Q: The target is a ribbon-helix-helix domain-containing protein from Pseudomonadota: MCDIYTGVDEAVYRKTSRSLRLHGHVTSLSLENRFWSILEEMALREGVSIGQFITRLYDECLQRRGEVVNFTSLLRVACTTYLLRR

The starting nanobody, numbered sequentially along its chain, is: EVQLVESGGGVVQPGRSLRLSCAASGFDLMGYFMHWVRQAPGKGLEWIGNIGLIGYTQYNPSLKSLVTISRDDSTNTLYLQMNSLRAEDTAIYYCARSALGYVPDFRYFDSWGKGTLVTVSS

Modelled complex:
Amino acid sequence: MCDIYTGVDEAVYRKTSRSLRLHGHVTSLSLENRFWSILEEMALREGVSIGQFITRLYDECLQRRGEVVNFTSLLRVACTTYLLRR
Amino acid sequence: EVQLVESGGGVVQPGRSLRLSCAASGFDLMGYFMHWVRQAPGKGLEWIGNIGLIGYTQYNPSLKSLVTISRDDSTNTLYLQMNSLRAEDTAIYYCARSALGYVPDFRYFDSWGKGTLVTVSS
Repeated sequence: MCDIYTGVDEAVYRKTSRSLRLHGHVTSLSLENRFWSILEEMALREGVSIGQFITRLYDECLQRRGEVVNFTSLLRVACTTYLLRR
Repeated sequence: EVQLVESGGGVVQPGRSLRLSCAASGFDLMGYFMHWVRQAPGKGLEWIGNIGLIGYTQYNPSLKSLVTISRDDSTNTLYLQMNSLRAEDTAIYYCARSALGYVPDFRYFDSWGKGTLVTVSS
């Protein structure tokens, strides 16, 4: 039982920082590699680059709430939401 | 212990269809990228396609119209459906897993099956 949770390769939950250009601003995002993998797959399904996909999420959040706070947390939640609906 | 066991290979006539299975044990398929790879006699490894964490499939463009990858999470089994088989599809077919790669990169394939031979012959 616990082996399926704790036996995962450490690289899967190691954080990676990526620099992305969001509307002309260079933003650095740090996420665990599992989430990068899911975001890339989500973007591929939508036929866009991961940068374009993340920009869309950023814009939707900004339009809906007027500001973007805790964006990496929102990205993690988006990944888990996607997994739940699959 | 992580294990992958392919089955369903054999001799098949040109033009026919064949479904290969890959039984996984020691891990859940849905937590990994799962790949099919083949090696024809005297050739290098050729990536066929994968199925990702969210169920999205990707295929080698040269094979896309001939193959379908699926999985059954309740039986922890990966499948490769091949249609309109040709002599050039004769190969050993492997399943493999990766934790990080949505892009096919053999360096990230951390477990491989032993392979199942498919021979397309009259």

All structures and outcomes here are computational predictions about the interface, not measurements. What do the binder substitutions G31D in CDR1 and I54L and Y56F in CDR2 do?

A: Predicted affinity decreases. Neither this variant nor the starting nanobody can be placed reliably on the target, so contacts offer no explanation. The starting design remains the incumbent.

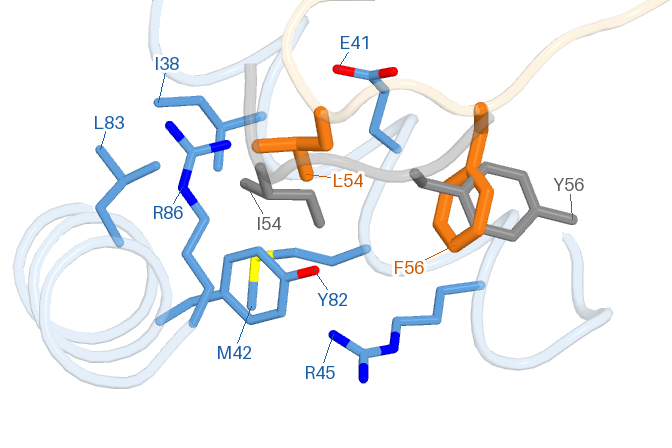
I54L and Y56F near target E41, R45 and Y82, with old side chains gray, new ones orange and target residues blue. These views use one predicted model apiece and draw its polar contacts as dashes; the text follows the consensus of the predictions, so the two can differ.

Q: What about I54L with A99L in CDR3?

A: This variant comes out ahead in the prediction and becomes the incumbent. A credible pose appears, with L54 resting against target E41 and Y82 and making a backbone hydrogen bond to E41. L99 nestles against target A11, V12 and N33, with a backbone hydrogen bond to S37. The leucines plausibly supply nonpolar surface that fits the target's helices, though neither is tested alone.

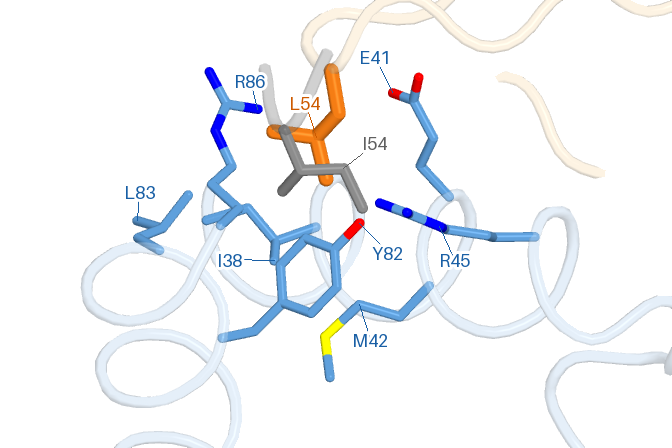
I54L beside target I38, E41 and Y82.

Q: How do Y32F in CDR1 and L100F and Y102I in CDR3 fare?

A: Predicted affinity is about the same, so the incumbent stays. F32 settles against target V12, which Y32 only grazes. F100 contacts target N33 and W36 instead of W36 and S37, and binder R97 gains a salt bridge to target D9. However, I102 loses the tyrosine's hydrogen bonds to target R18 and E40, so gains and losses may cancel.

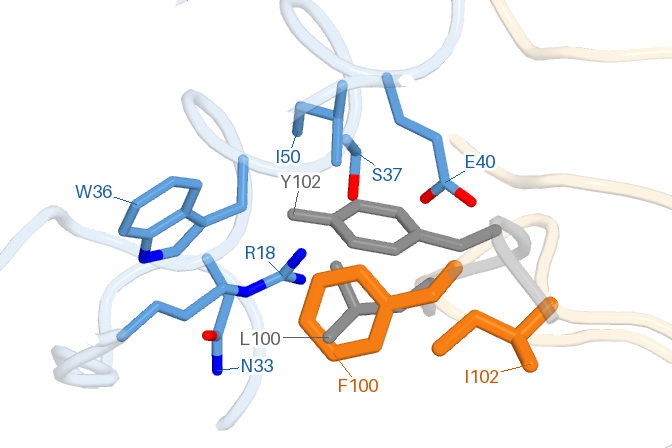
L100F and Y102I among target R18, N33, W36 and E40.

Q: And L54G with L100I?

A: The pair is expected to reduce affinity and is dropped. No dependable pose remains. Glycine removes the side chain lying against target E41 and Y82, while isoleucine alters the branching beside target W36 and S37. Either could spoil the fit.

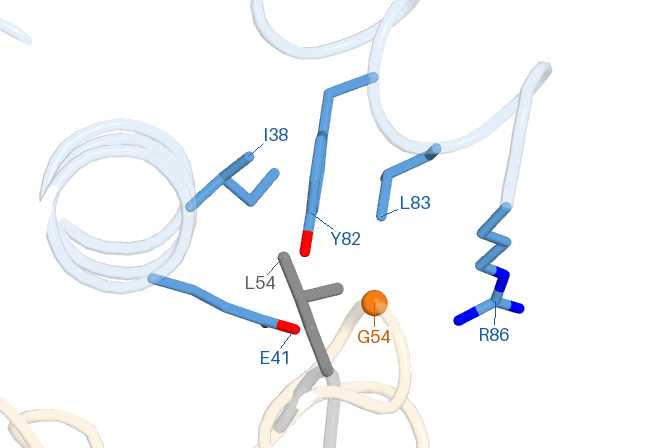
L54G near target E41 and Y82.

Q: What happens with F33N in CDR1, Y56L and L100T?

A: Predicted affinity decreases sharply, and the incumbent holds. In the incumbent, F33 touches target S37, Y56 lies along target E41, L44 and R45, and L100 meets target W36 and S37. The variant has no reliable placement, perhaps because smaller side chains strip packing from all three loops at once.

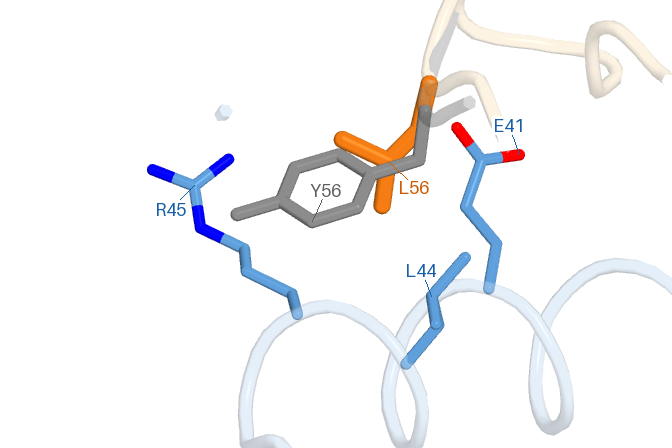
Y56L beside target E41, L44 and R45.

Q: What about Y32W, L100F and, also in CDR3, P104S?

A: Predicted affinity increases, and all three carry forward. The broad W32 ring covers target D9 and V12, which tyrosine only brushes. F100 again meets target N33 and W36, while position 104 has no lasting contact before or after. Binder R97 pairs with target D9, though binder D110 brings a like charge nearby and Y102 loses its backbone bond to target E40. The added aromatic packing may outweigh those costs.

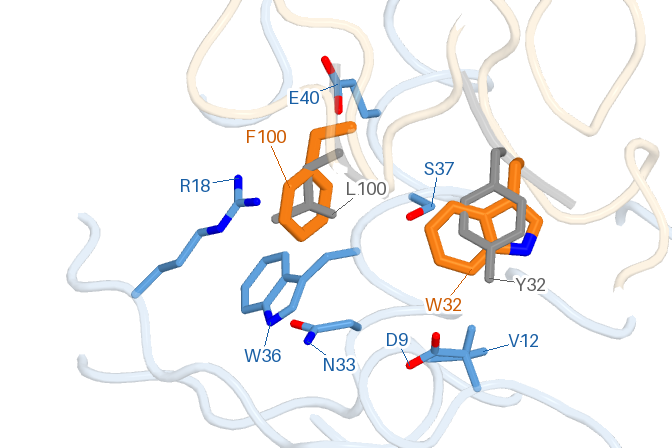
L100F and Y32W with target D9, V12, N33 and W36.

Q: How does G31I do with G101R in CDR3?

A: It comes out far behind in the prediction and is discarded. In the incumbent, G31 skims target R34 and G101 makes a backbone hydrogen bond to target E40. The variant's pose is uncertain. Arginine might seem suited to a glutamate, but replacing either glycine could crowd the interface or restrict the loop's shape.

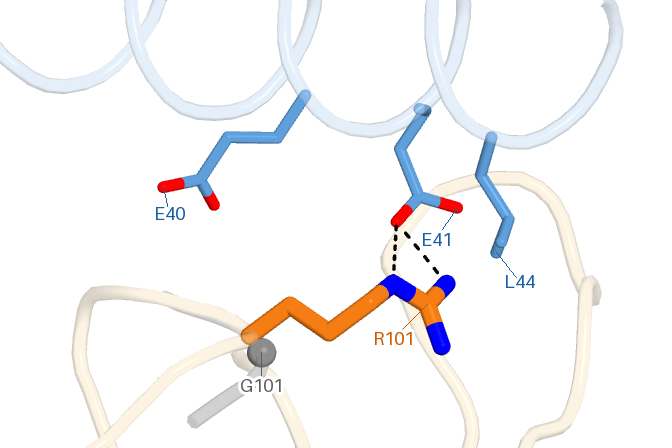
G101R near target E40, E41 and L44.

Q: And F33W, L54F and Y56N?

A: Together they are expected to reduce affinity, so none is kept. W33 trades target S37 for E40, E41 and L44. F54 spreads beyond target E41 and Y82 onto I38 and L83, while N56 adds a hydrogen bond to target E41 but loses contact with R45. The contacts do not clearly explain the decline, and touching more residues need not mean fitting better.

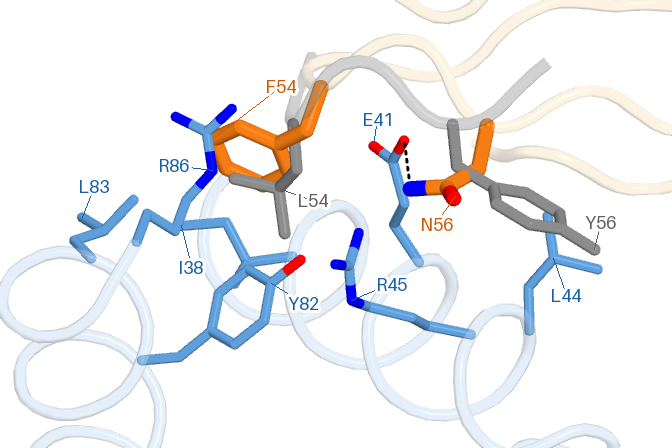
L54F and Y56N among target I38, E41, R45, Y82 and L83.

Q: What do M30S in CDR1 and S98A in CDR3 do?

A: They are expected to enhance affinity, and both join the incumbent. Neither position holds a steady contact before or after. Yet binder F33 now reaches target E40, L53 meets target R34, and Y102 regains its backbone bond to target E40. This suggests an indirect effect on how the loops sit.

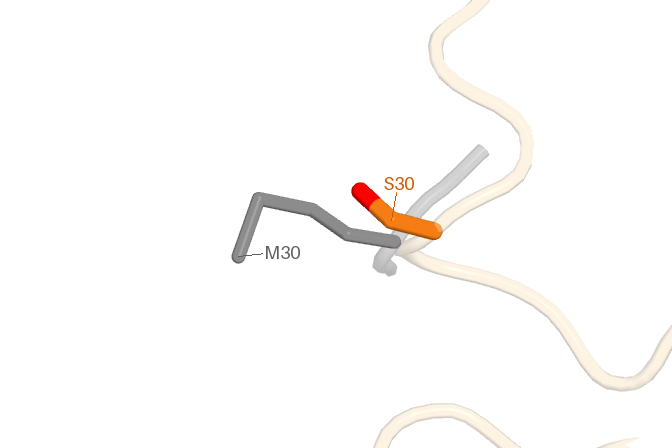
M30S, with no target residue close enough to draw.

Q: Suppose W32Y and F100L are combined with F33Y?

A: Predicted affinity decreases, leaving the incumbent in place. Y32 only skims target D9 and V12, and L100 exchanges target N33 for S37. Y33 gains hydrogen bonds to the target backbone at S37 and E41, but binder R97 loses its salt bridge, L53 its contact with target R34, and Y102 its backbone bond to target E40. The new polar contacts apparently cannot compensate.

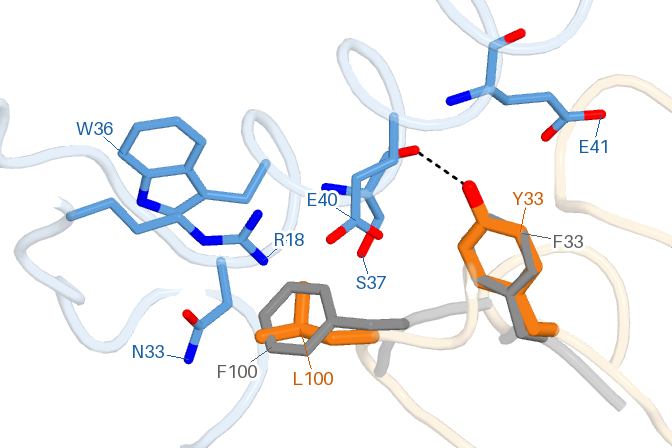
F100L and F33Y near target N33, W36, S37 and E41.

Q: What about D28T in CDR1 with Y56F?

A: The prediction is essentially level, and neither is adopted. Position 28 makes no lasting contact either way. F56 keeps the backbone bond to target E41 and the packing against E41 and R45, adding L44, so the tyrosine hydroxyl seems dispensable.

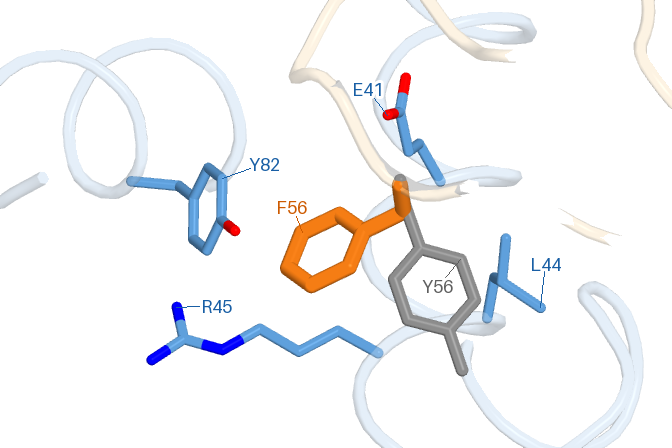
Y56F beside target E41, L44, R45 and Y82.

Q: And Y56F with G31D and, in CDR3, Y108D?

A: Predicted affinity hardly moves, so the incumbent stays. D31 forms a salt bridge with target R34, which glycine scarcely reaches, but binder L53 loses its packing against that arginine. F56 again adds target L44, and position 108 has no steady contact. The salt bridge may merely replace one interaction with another.

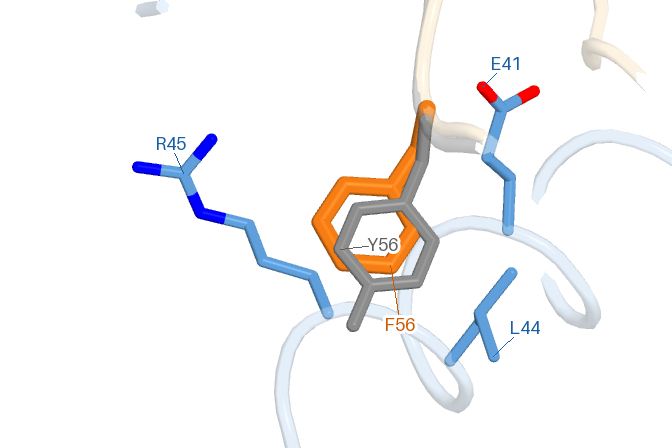
Y56F with target E41, L44 and R45.

Q: How do G55Q and Q58G, both in CDR2, fare?

A: This variant comes out behind in the prediction and is set aside. Q55 preserves the backbone hydrogen bond to target E41, but G58 gives up the glutamine's contact with target L44. That loss may be responsible, although strain from replacing G55 is also possible.

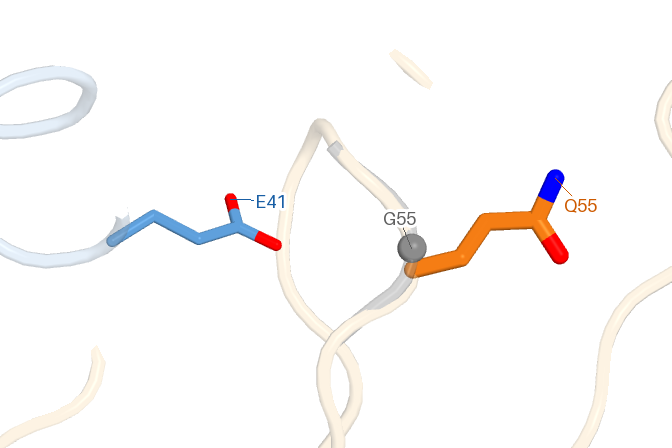
G55Q beside target E41.

Q: What if Y56F and Y108D come with L29F in CDR1?

A: Predicted affinity increases, making this the incumbent. Positions 29 and 108 make no persistent contact, and F56 keeps the tyrosine's contacts with target E41 and R45. Binder F100 gains target S37, while F33 loses target E40 and L53 loses target R34, so the contacts give no clear reason. Since the same pair is neutral alongside G31D, F29 may help by shaping CDR1, but its effect is not isolated.

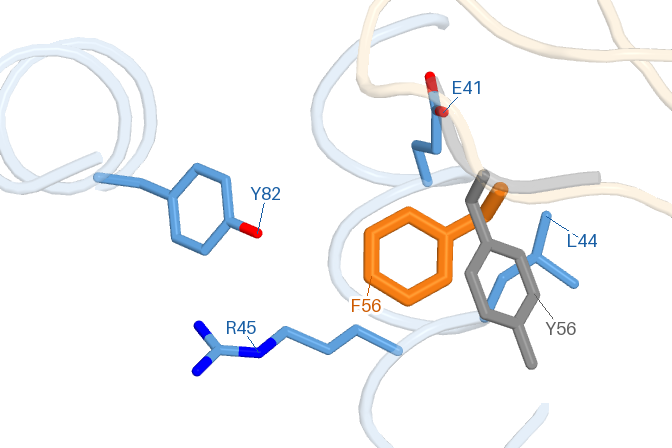
Y56F near target E41, R45 and Y82.

Q: What about G52A in CDR2 with F56S?

A: Expected affinity is about unchanged, and the incumbent remains. A52 presses against target E41, which glycine only grazes. S56 keeps the backbone bond to target E41 and adds hydrogen bonds to E41 and R45, while binder F33 and L54 gain contacts. These may offset losing the ring against target R45.

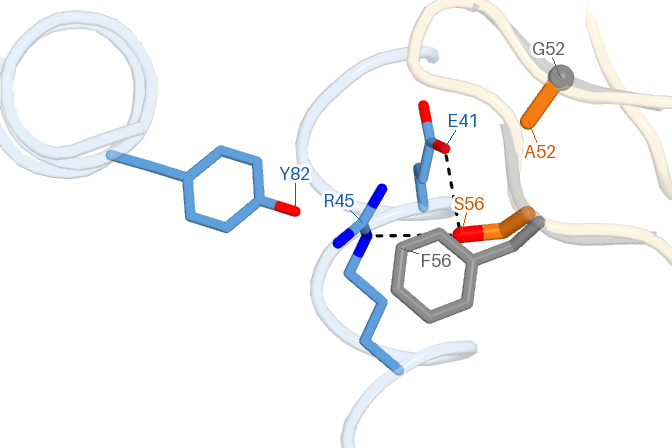
F56S and G52A with target E41, R45 and Y82.

Q: And F33L with F56L?

A: The variant falls far behind in the prediction and is not kept. Leucines replace the rings against target S37 and against target E41 and R45, and no convincing pose survives. Position 56 can do without a ring when serine comes with G52A, so the trouble may be the lost ring at 33, leucine's shape at 56, or both.

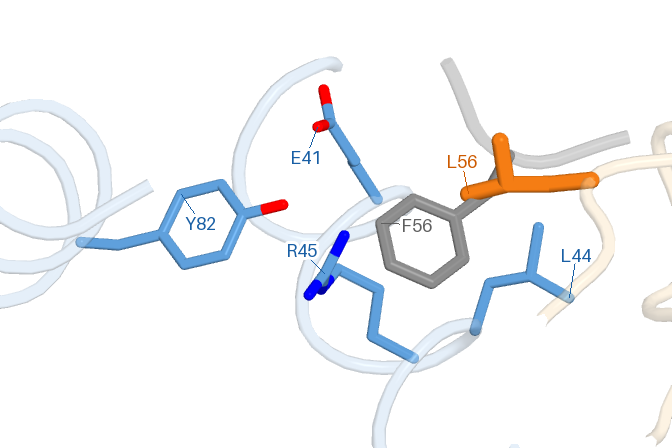
F56L beside target E41, L44 and R45.

Q: What do L54Y, G55H and F100Y do?

A: They are expected to reduce affinity greatly, and the incumbent stands. Its L54 and G55 make backbone hydrogen bonds to target E41, and F100 lies against target N33, W36 and S37. The variant cannot be positioned with confidence. Extra bulk may disrupt CDR2, or the new hydroxyls may lack partners.

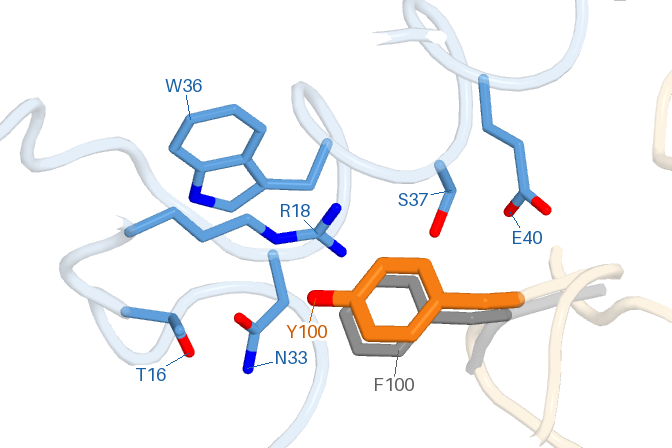
F100Y among target R18, N33, W36 and S37.

Q: Which design is best overall?

A: The incumbent carrying L29F, M30S, Y32W, I54L, Y56F, S98A, A99L, L100F, P104S and Y108D comes out far ahead of the start in the prediction, with moderate confidence in its interface. Its sequence is: EVQLVESGGGVVQPGRSLRLSCAASGFDFSGWFMHWVRQAPGKGLEWIGNIGLLGFTQYNPSLKSLVTISRDDSTNTLYLQMNSLRAEDTAIYYCARALFGYVSDFRDFDSWGKGTLVTVSS

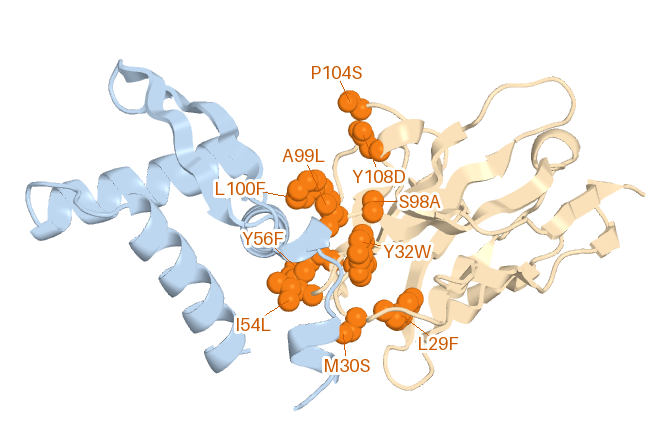
The final complex, with the target pale blue, the binder pale orange and side chains that differ from the start as orange spheres.

Q: What does this target want from a binder?

A: The predictions favor well-fitted nonpolar side chains surrounding backbone hydrogen bonds. Binder W32 covers target D9 and V12, L99 meets target A11, V12 and N33, and F100 lies against target N33, W36 and S37. Phenylalanine appears to suit position 33 beside target S37, and leucine position 54 beside target E41 and Y82. The backbone of binder residues 53 to 56 holds target E41, and that of G101 and Y102 holds target E40. Binder R97 supplies a positive charge for target D9, and Q58 reaches target L44. Position 56 accepts phenylalanine, tyrosine or, alongside A52, serine.

The predictions disfavor variants that put bulky residues in place of G55 or G101, change L54 to glycine or an aromatic, or remove the rings at 33 and 56 together. Extra hydrogen bonds or salt bridges do not reliably raise predicted affinity, whereas substitutions outside the contact surface can. Because every variant combines substitutions, these single-position preferences remain inferences.